The target was a MIP18 family-like domain-containing protein from Bacteroidota.

Target sequence: MNTIFDLAQRITKVEHPYIKNSLTNLGIVTDIDLEDDLVQLEFVWPFPNIPIREELIASIENVVNDLGFKLSFTERIMTPQEKNEFLVLEKSGWKGKPKA

Starting antibody Fv, with heavy and light chains each numbered sequentially: VH: QVQLVQSGAEVKKPGSSVKVSCKASGGSISDFSIGWVRQAPGQGLEWVGSVFPKFGSTNYARKFQGRVTITADKSSNIAYMELTSLRFEDTAVYYCARDDIELREGSFFLWAAAMDVWGQGTTVTVSS VL: QSALTQPPSASGSPGQSVTISCTGTYNDIGFYNSVSWYQQHAGKVPKLMIFEVNKRLSGVPDRFSGSKSGNTASLTVSGLQAEDEADYYCSSFDLDESELVFGGGTKLTVL

Predicted starting complex, target first:
Amino acid sequence: MNTIFDLAQRITKVEHPYIKNSLTNLGIVTDIDLEDDLVQLEFVWPFPNIPIREELIASIENVVNDLGFKLSFTERIMTPQEKNEFLVLEKSGWKGKPKA
Amino acid sequence: QVQLVQSGAEVKKPGSSVKVSCKASGGSISDFSIGWVRQAPGQGLEWVGSVFPKFGSTNYARKFQGRVTITADKSSNIAYMELTSLRFEDTAVYYCARDDIELREGSFFLWAAAMDVWGQGTTVTVSS
Amino acid sequence: QSALTQPPSASGSPGQSVTISCTGTYNDIGFYNSVSWYQQHAGKVPKLMIFEVNKRLSGVPDRFSGSKSGNTASLTVSGLQAEDEADYYCSSFDLDESELVFGGGTKLTVL
Repeated sequence: MNTIFDLAQRITKVEHPYIKNSLTNLGIVTDIDLEDDLVQLEFVWPFPNIPIREELIASIENVVNDLGFKLSFTERIMTPQEKNEFLVLEKSGWKGKPKA
Repeated sequence: QVQLVQSGAEVKKPGSSVKVSCKASGGSISDFSIGWVRQAPGQGLEWVGSVFPKFGSTNYARKFQGRVTITADKSSNIAYMELTSLRFEDTAVYYCARDDIELREGSFFLWAAAMDVWGQGTTVTVSS
Repeated sequence: QSALTQPPSASGSPGQSVTISCTGTYNDIGFYNSVSWYQQHAGKVPKLMIFEVNKRLSGVPDRFSGSKSGNTASLTVSGLQAEDEADYYCSSFDLDESELVFGGGTKLTVL
């Protein structure tokens, strides 16, 4: 019997593959809720059709399925304010480096 | 260093299709996105679409949606752009170009925003 | 029809400065720093000069500089030289449409 607290702890530790920060701190994943065996949350994208949309969704879905739950989600685009906050975090946590 | 070499010139009839190849050397196409840009005679640059081979994701300009397919074969290191239902106004030089994520600070999510390596161009002429 | 508005031509004498404007909207220039500038000599492929508004690609002379204010980006070429005569294109990413857009190009003439 996993609680919403235990679920949220697992989800909030999922990191972005290219940014040293969690998807929740970046504002990409928000509004996590559990109803019966269904996890409900929202993906918030900095712009439409981002290149790694499916990879990011899968990283959350894998955690949710491993805990024995099903995922239901909505999607929206960041507001201008949310984009500003995201860009600060993206720049400060960027993992991509010049290759030697 | 990365180089992009494109397939040769094509002469096509209206209503047919063209498939242009773009072979990368000196680096893997899995490390960057490939954008396709065209330039009609005497005209400016126009983005057609892009592929990010590592993720298998594509992004097409709305103008070309439904007529263009951009693919990448990671094993051969070749990207392709196919344009169908050709019209006279599709006559242009078609370029492939690398958008290298190593140049950008925090702009990784953007498609083909800084194209630093260009192929030599492929002239496609649509003529009856 | 996109999009970024550039003057069709610009000119200057050797040693002078010239500024080429690129005007768009909040969603393609104003909000995010995705503006690039490309130089294209006649019969040649485009060459990236400036990216992320004001960053010079390695090997680009420091007399090329970029900036933006509001919804207008600018390329300034100082100490103008004969080899700077070319077409110049701005580009930016339209965040609403998820599309790369180009300006119409500016033909720079060195007098």

All structures and binding effects described here were predicted by computation, and none was measured.

The first mutant carried heavy F108I and light F31Q, and the predicted effect was positive. In CDR-H3, heavy F108 had only grazed target E90, whereas the branched isoleucine lay against the aromatic target residues Y18 and W94. In CDR-L1, the glutamine kept contact with target L87 but no longer packed against K83 and N84. Both changes entered the working design, although their separate contributions were unknown.

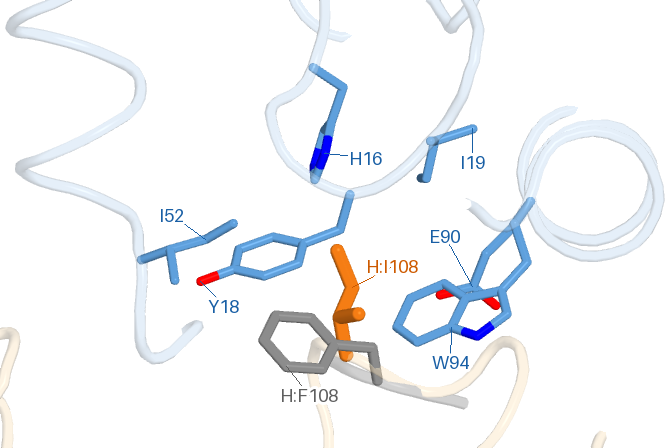
Heavy F108I near target Y18, E90 and W94, with the old side chain in gray, the new one in orange and target residues in blue. Dashes in these pictures mark polar contacts in a single prediction; a bond that most other predictions lack is treated as absent in the text.

With heavy E102S, S107R and W111G, the modelled interface deteriorated sharply, and the mutant was discarded. It could not be placed reliably on the target. Of these CDR-H3 residues, E102 and S107 had made only marginal contacts, while W111 had covered target P51 and hydrogen-bonded to the backbone of target N49. Losing the indole was a plausible cause, but so was adding a bulky, charged arginine.

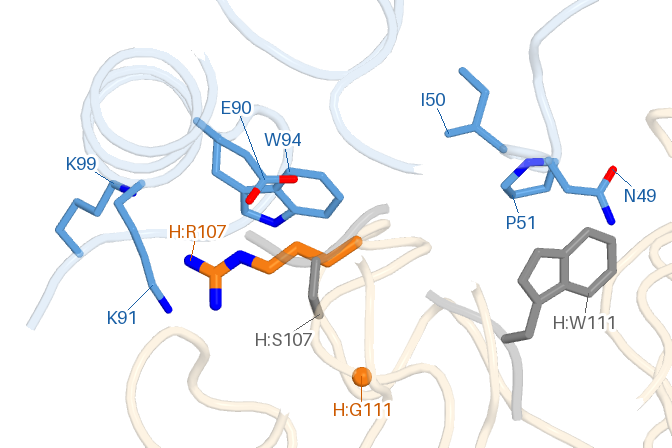
Heavy W111G and S107R laid onto the earlier pose, near target N49, P51, E90 and W94.

Heavy F52L, E102S and S107M together improved the modelled interface and were retained. The pose shifted, and where serine had scarcely reached the target, heavy M107 nestled against target H16, F47, I50, F86 and W94, its backbone hydrogen-bonding to E90. Heavy L52 in CDR-H2 loosened the contact with target P51, and heavy S102 only brushed target G96. A flexible, nonpolar methionine filling a largely aromatic site seemed the likeliest explanation, though it was never tested alone.

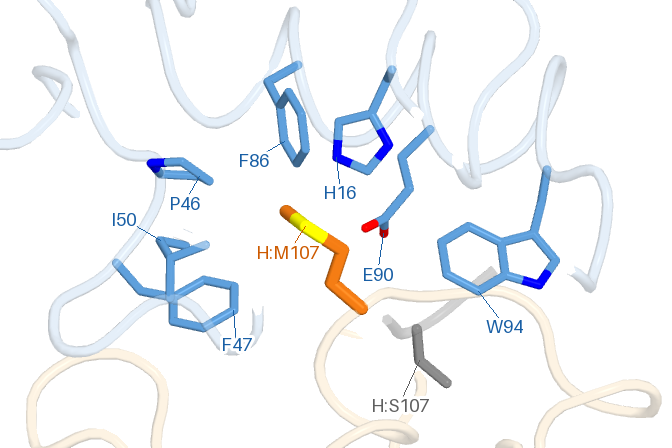
Heavy S107M among target H16, F47, I50, F86 and W94.

The predicted effect of heavy L52F, M107L and I108F was negative, so the working design stood. In a shifted pose, heavy F52 regained target P51, and heavy F108 met target Y18, W94 and P98 in place of F47. Heavy L107 kept the backbone bond to target E90 but rested on L87 and E90, away from methionine's aromatic partners. The restored rings apparently did not compensate.

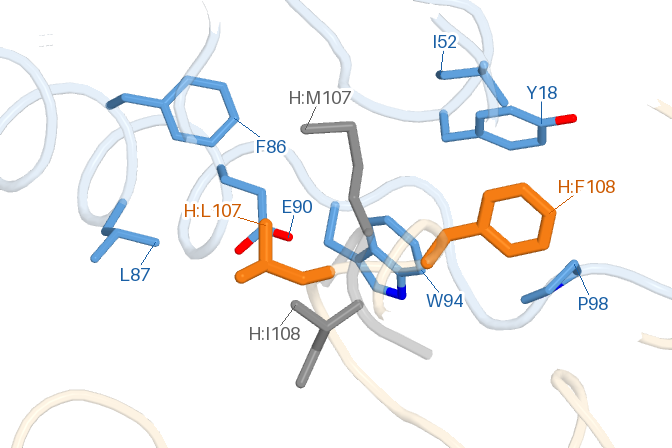
Heavy M107L and I108F with target Y18, L87, E90, W94 and P98.

When heavy I101P and E105I were introduced in CDR-H3, the modelled interface improved. Heavy position 101, previously in faint contact, formed a backbone hydrogen bond to target W94, and heavy I105 added target K91 to the W94 contact that glutamate had made. Heavy S102 also bonded to the backbone of target G96. Proline may have steadied the loop while isoleucine gave the tryptophan a less polar neighbour. Both were carried forward.

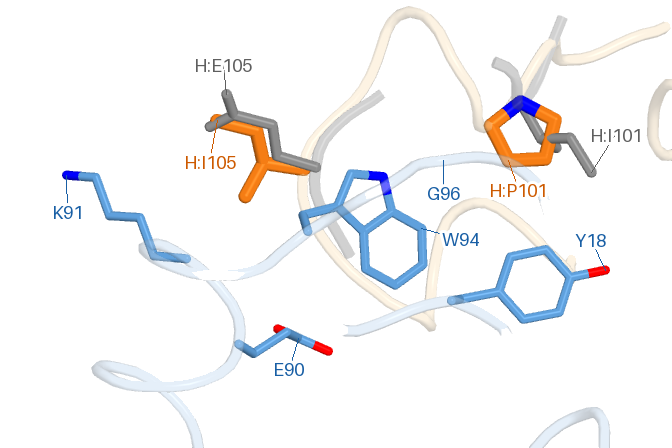
Heavy E105I and I101P beside target Y18, K91, W94 and G96.

Heavy K54L with L110R had a strongly negative predicted effect, and neither was kept. Heavy K54 in CDR-H2 had leaned on target P98, and heavy L110 in CDR-H3 had sat among target Y18, P51 and W94. No dependable pose emerged to show new contacts. Burying arginine's charge among those rings would probably have been costly, although the lost lysine could also have mattered.

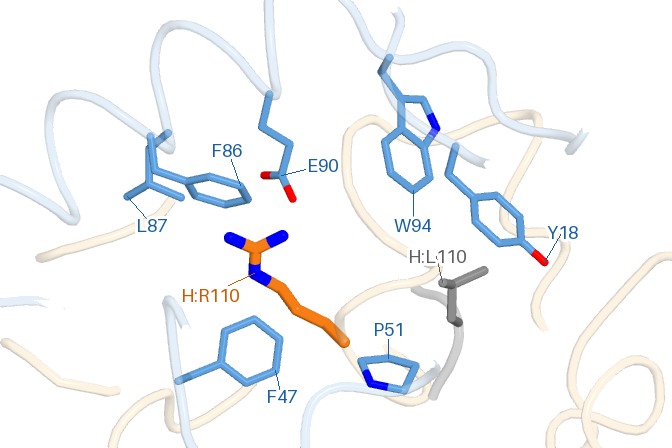
Heavy L110R laid onto the earlier pose, with target Y18, F47, P51 and W94.

The modelled interface deteriorated markedly with heavy R104F and L110F, which were set aside. Heavy position 104 kept its backbone bond to target W94, and heavy F110 added target I52 to leucine's partners. Elsewhere, however, heavy P101 lost its bond to target W94, heavy F55 left target Y18, and heavy K54 left target P98. The new rings may have displaced their neighbours, but the contacts did not fully explain so large a decline.

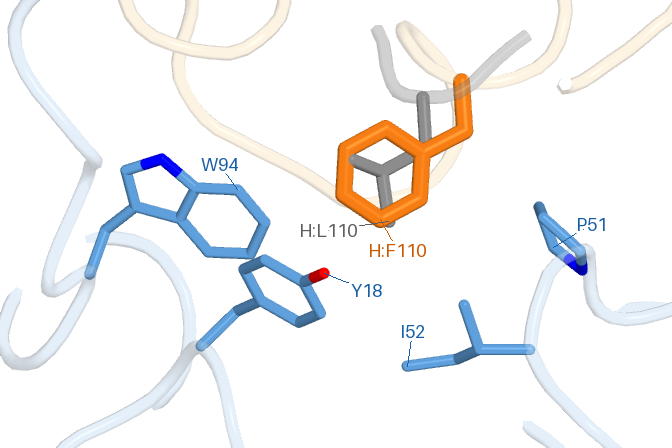
Heavy L110F among target Y18, P51, I52 and W94.

For light Y32F and S98R, the predicted effect was strongly negative. Without its hydroxyl, light position 32 in CDR-L1 lost the hydrogen bond to target E90, and it also left target L87. In CDR-L3, light S98 had packed against target P48 and bonded to its backbone, whereas arginine lay against N49. Hydrogen bonds from heavy S57 and N59 disappeared too, suggesting a disturbance across both chains. The working design was unchanged.

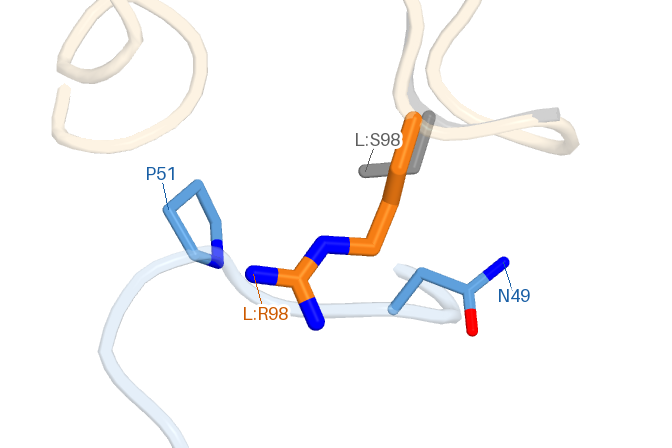
Light S98R near target N49 and P51, with the old binder laid onto the new pose.

A mutant combining heavy N59G, P101K and I105L made the modelled interface deteriorate severely and was dropped. Heavy N59 in CDR-H2 had hydrogen-bonded to target N49, while heavy P101 and I105 had both engaged target W94. The mutant had no trustworthy pose, so the cause remained open. Introducing glycine and removing proline could have loosened both loops at once.

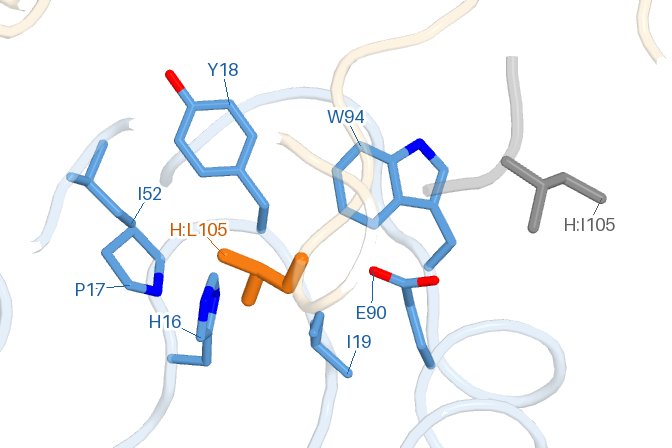
Heavy I105L laid onto the earlier pose, with target H16, Y18, E90 and W94.

Light Y32V and S98H had a large negative predicted effect and were not adopted. Valine made no stable contact in place of tyrosine's with target L87 and E90. Histidine exchanged serine's hold on target P48 for packing against N49 and a bond to its backbone, and heavy S57 and N59 again lost their hydrogen bonds. Larger residues at light 98 may have crowded this region, but both such mutants also lacked the tyrosine.

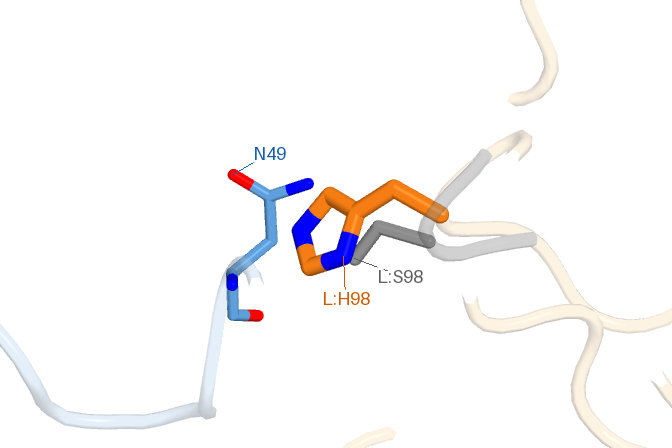
Light S98H beside target N49, with the old binder laid onto the new pose.

Heavy M107L and I108F were then tried with heavy L52 left in place, and the modelled interface deteriorated greatly. Leucine retained target H16, F47 and W94 and gained Y18, but lost P46 and F86. Phenylalanine only skimmed target F47, against which isoleucine had packed. The backbone bonds from heavy P101 and S102 to target W94 and G96 also vanished, suggesting that methionine and isoleucine, which stayed in the working design, seated the loop better.

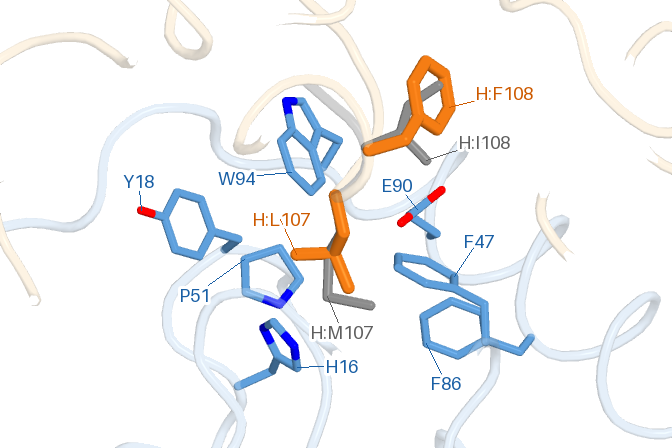
Heavy M107L and I108F with target H16, Y18, F47, F86 and W94.

The predicted effect of heavy K54D and N59D was strongly negative, and the pair was rejected. The original residues had contacted target P98 and N49, respectively, and no reliable arrangement was found for their replacements. Added negative charge in CDR-H2, a loop lying near target E55, may have been unfavourable.

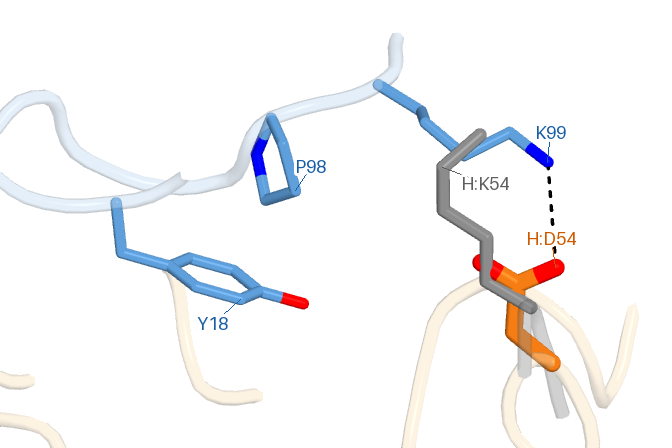
Heavy K54D with target Y18, P98 and K99.

With heavy K54E and light Q31D, the modelled interface deteriorated, leaving the working design as it was. Heavy position 54 moved from target P98 to form a salt bridge with K97, while light position 31 lost its faint contacts with target K83, N84 and L87. Hydrogen bonds from heavy S102 and light Y32 were lost, as was the packing of heavy L110 against target W94. These losses apparently outweighed the new charge pair.

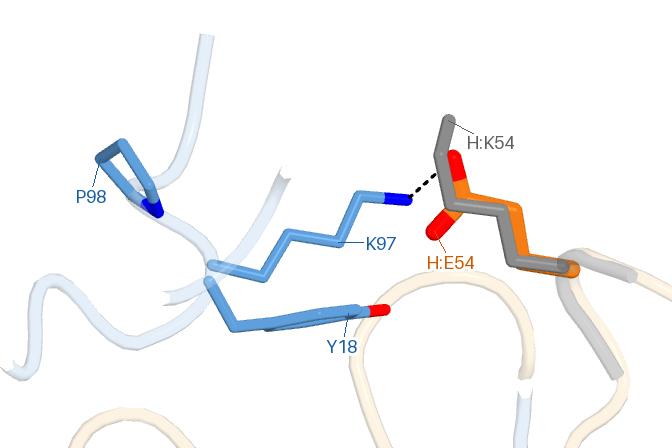
Heavy K54E beside target Y18, K97 and P98.

Heavy W111T and light L95A gave a negative predicted effect and were not retained. Threonine hardly reached target P51, whereas tryptophan had covered I50 and P51 and bonded to the N49 backbone. Light A95 in CDR-L3 still packed against target F47, as leucine had. The missing indole was therefore the likelier cause, although light Y32 also traded its bond to target E90 for one to the P46 backbone.

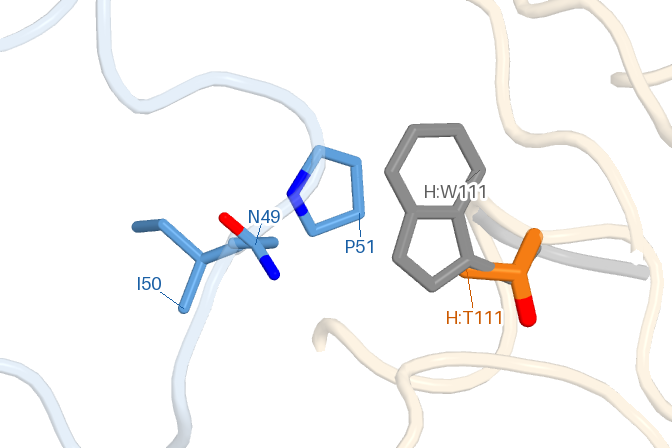
Heavy W111T next to target N49, I50 and P51.

With heavy F55G and light L95F, the modelled interface improved, and both changes were kept. Glycine gave up the ring's packing against target Y18, I52 and E55, and light position 95 left target F47 for a glancing contact with N49. As the pose shifted, heavy K54 moved from target P98 to Y18, heavy S57 switched its hydrogen bond from the target P51 backbone to E55, and heavy M107 regained target I50. Heavy N59 lost its bond to target N49. Since both changed positions lost packing, the benefit presumably came from the repositioning.

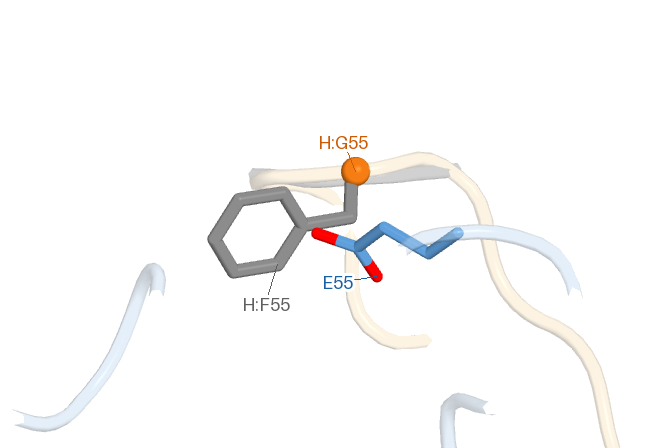
Heavy F55G near target E55, with the old binder laid onto the new pose.

This mutant was the best design overall, and its modelled interface was confidently predicted and greatly improved over the start. It carried heavy F52L, F55G, I101P, E102S, E105I, S107M and F108I, together with light F31Q and L95F.

Final sequence: VH: QVQLVQSGAEVKKPGSSVKVSCKASGGSISDFSIGWVRQAPGQGLEWVGSVLPKGGSTNYARKFQGRVTITADKSSNIAYMELTSLRFEDTAVYYCARDDPSLRIGMIFLWAAAMDVWGQGTTVTVSS VL: QSALTQPPSASGSPGQSVTISCTGTYNDIGQYNSVSWYQQHAGKVPKLMIFEVNKRLSGVPDRFSGSKSGNTASLTVSGLQAEDEADYYCSSFDFDESELVFGGGTKLTVL

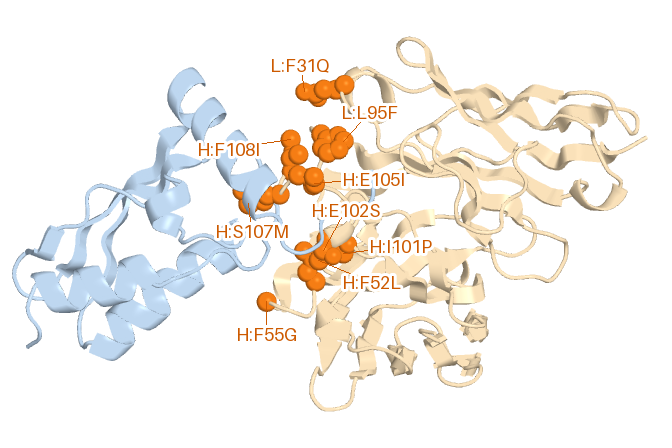
The whole final complex, with the target in pale blue, the binder in pale orange and side chains that differ from the start as orange spheres.

Overall, the predictions favored a binder that presented nonpolar CDR-H3 side chains to the target's aromatic and proline-rich loops. These were a flexible methionine at heavy 107 against target H16, P46, F47, I50 and I52, isoleucines at heavy 105 and 108 against target W94 and F47, respectively, leucine at heavy 110 among target Y18, P51 and W94, and tryptophan at heavy 111 over target P51. The backbone of CDR-H3 supplied hydrogen bonds to target E90 and W94, with proline retained at heavy 101. In CDR-H2, the favored arrangement had lysine at heavy 54 against target P17 and Y18, glycine at heavy 55, and a small hydroxyl side chain at heavy 57 for target E55.

The predictions disfavored mutants with aromatic residues at heavy 108 or 110, arginine at heavy 107 or 110, leucine at heavy 107, small residues at heavy 111, or acidic residues at heavy 54 and 59. They also disfavored replacing light Y32 and S98 together, although the principal contacts of the final interface all came from the heavy chain. Because every mutant combined changes, each of these preferences remained an inference from combinations.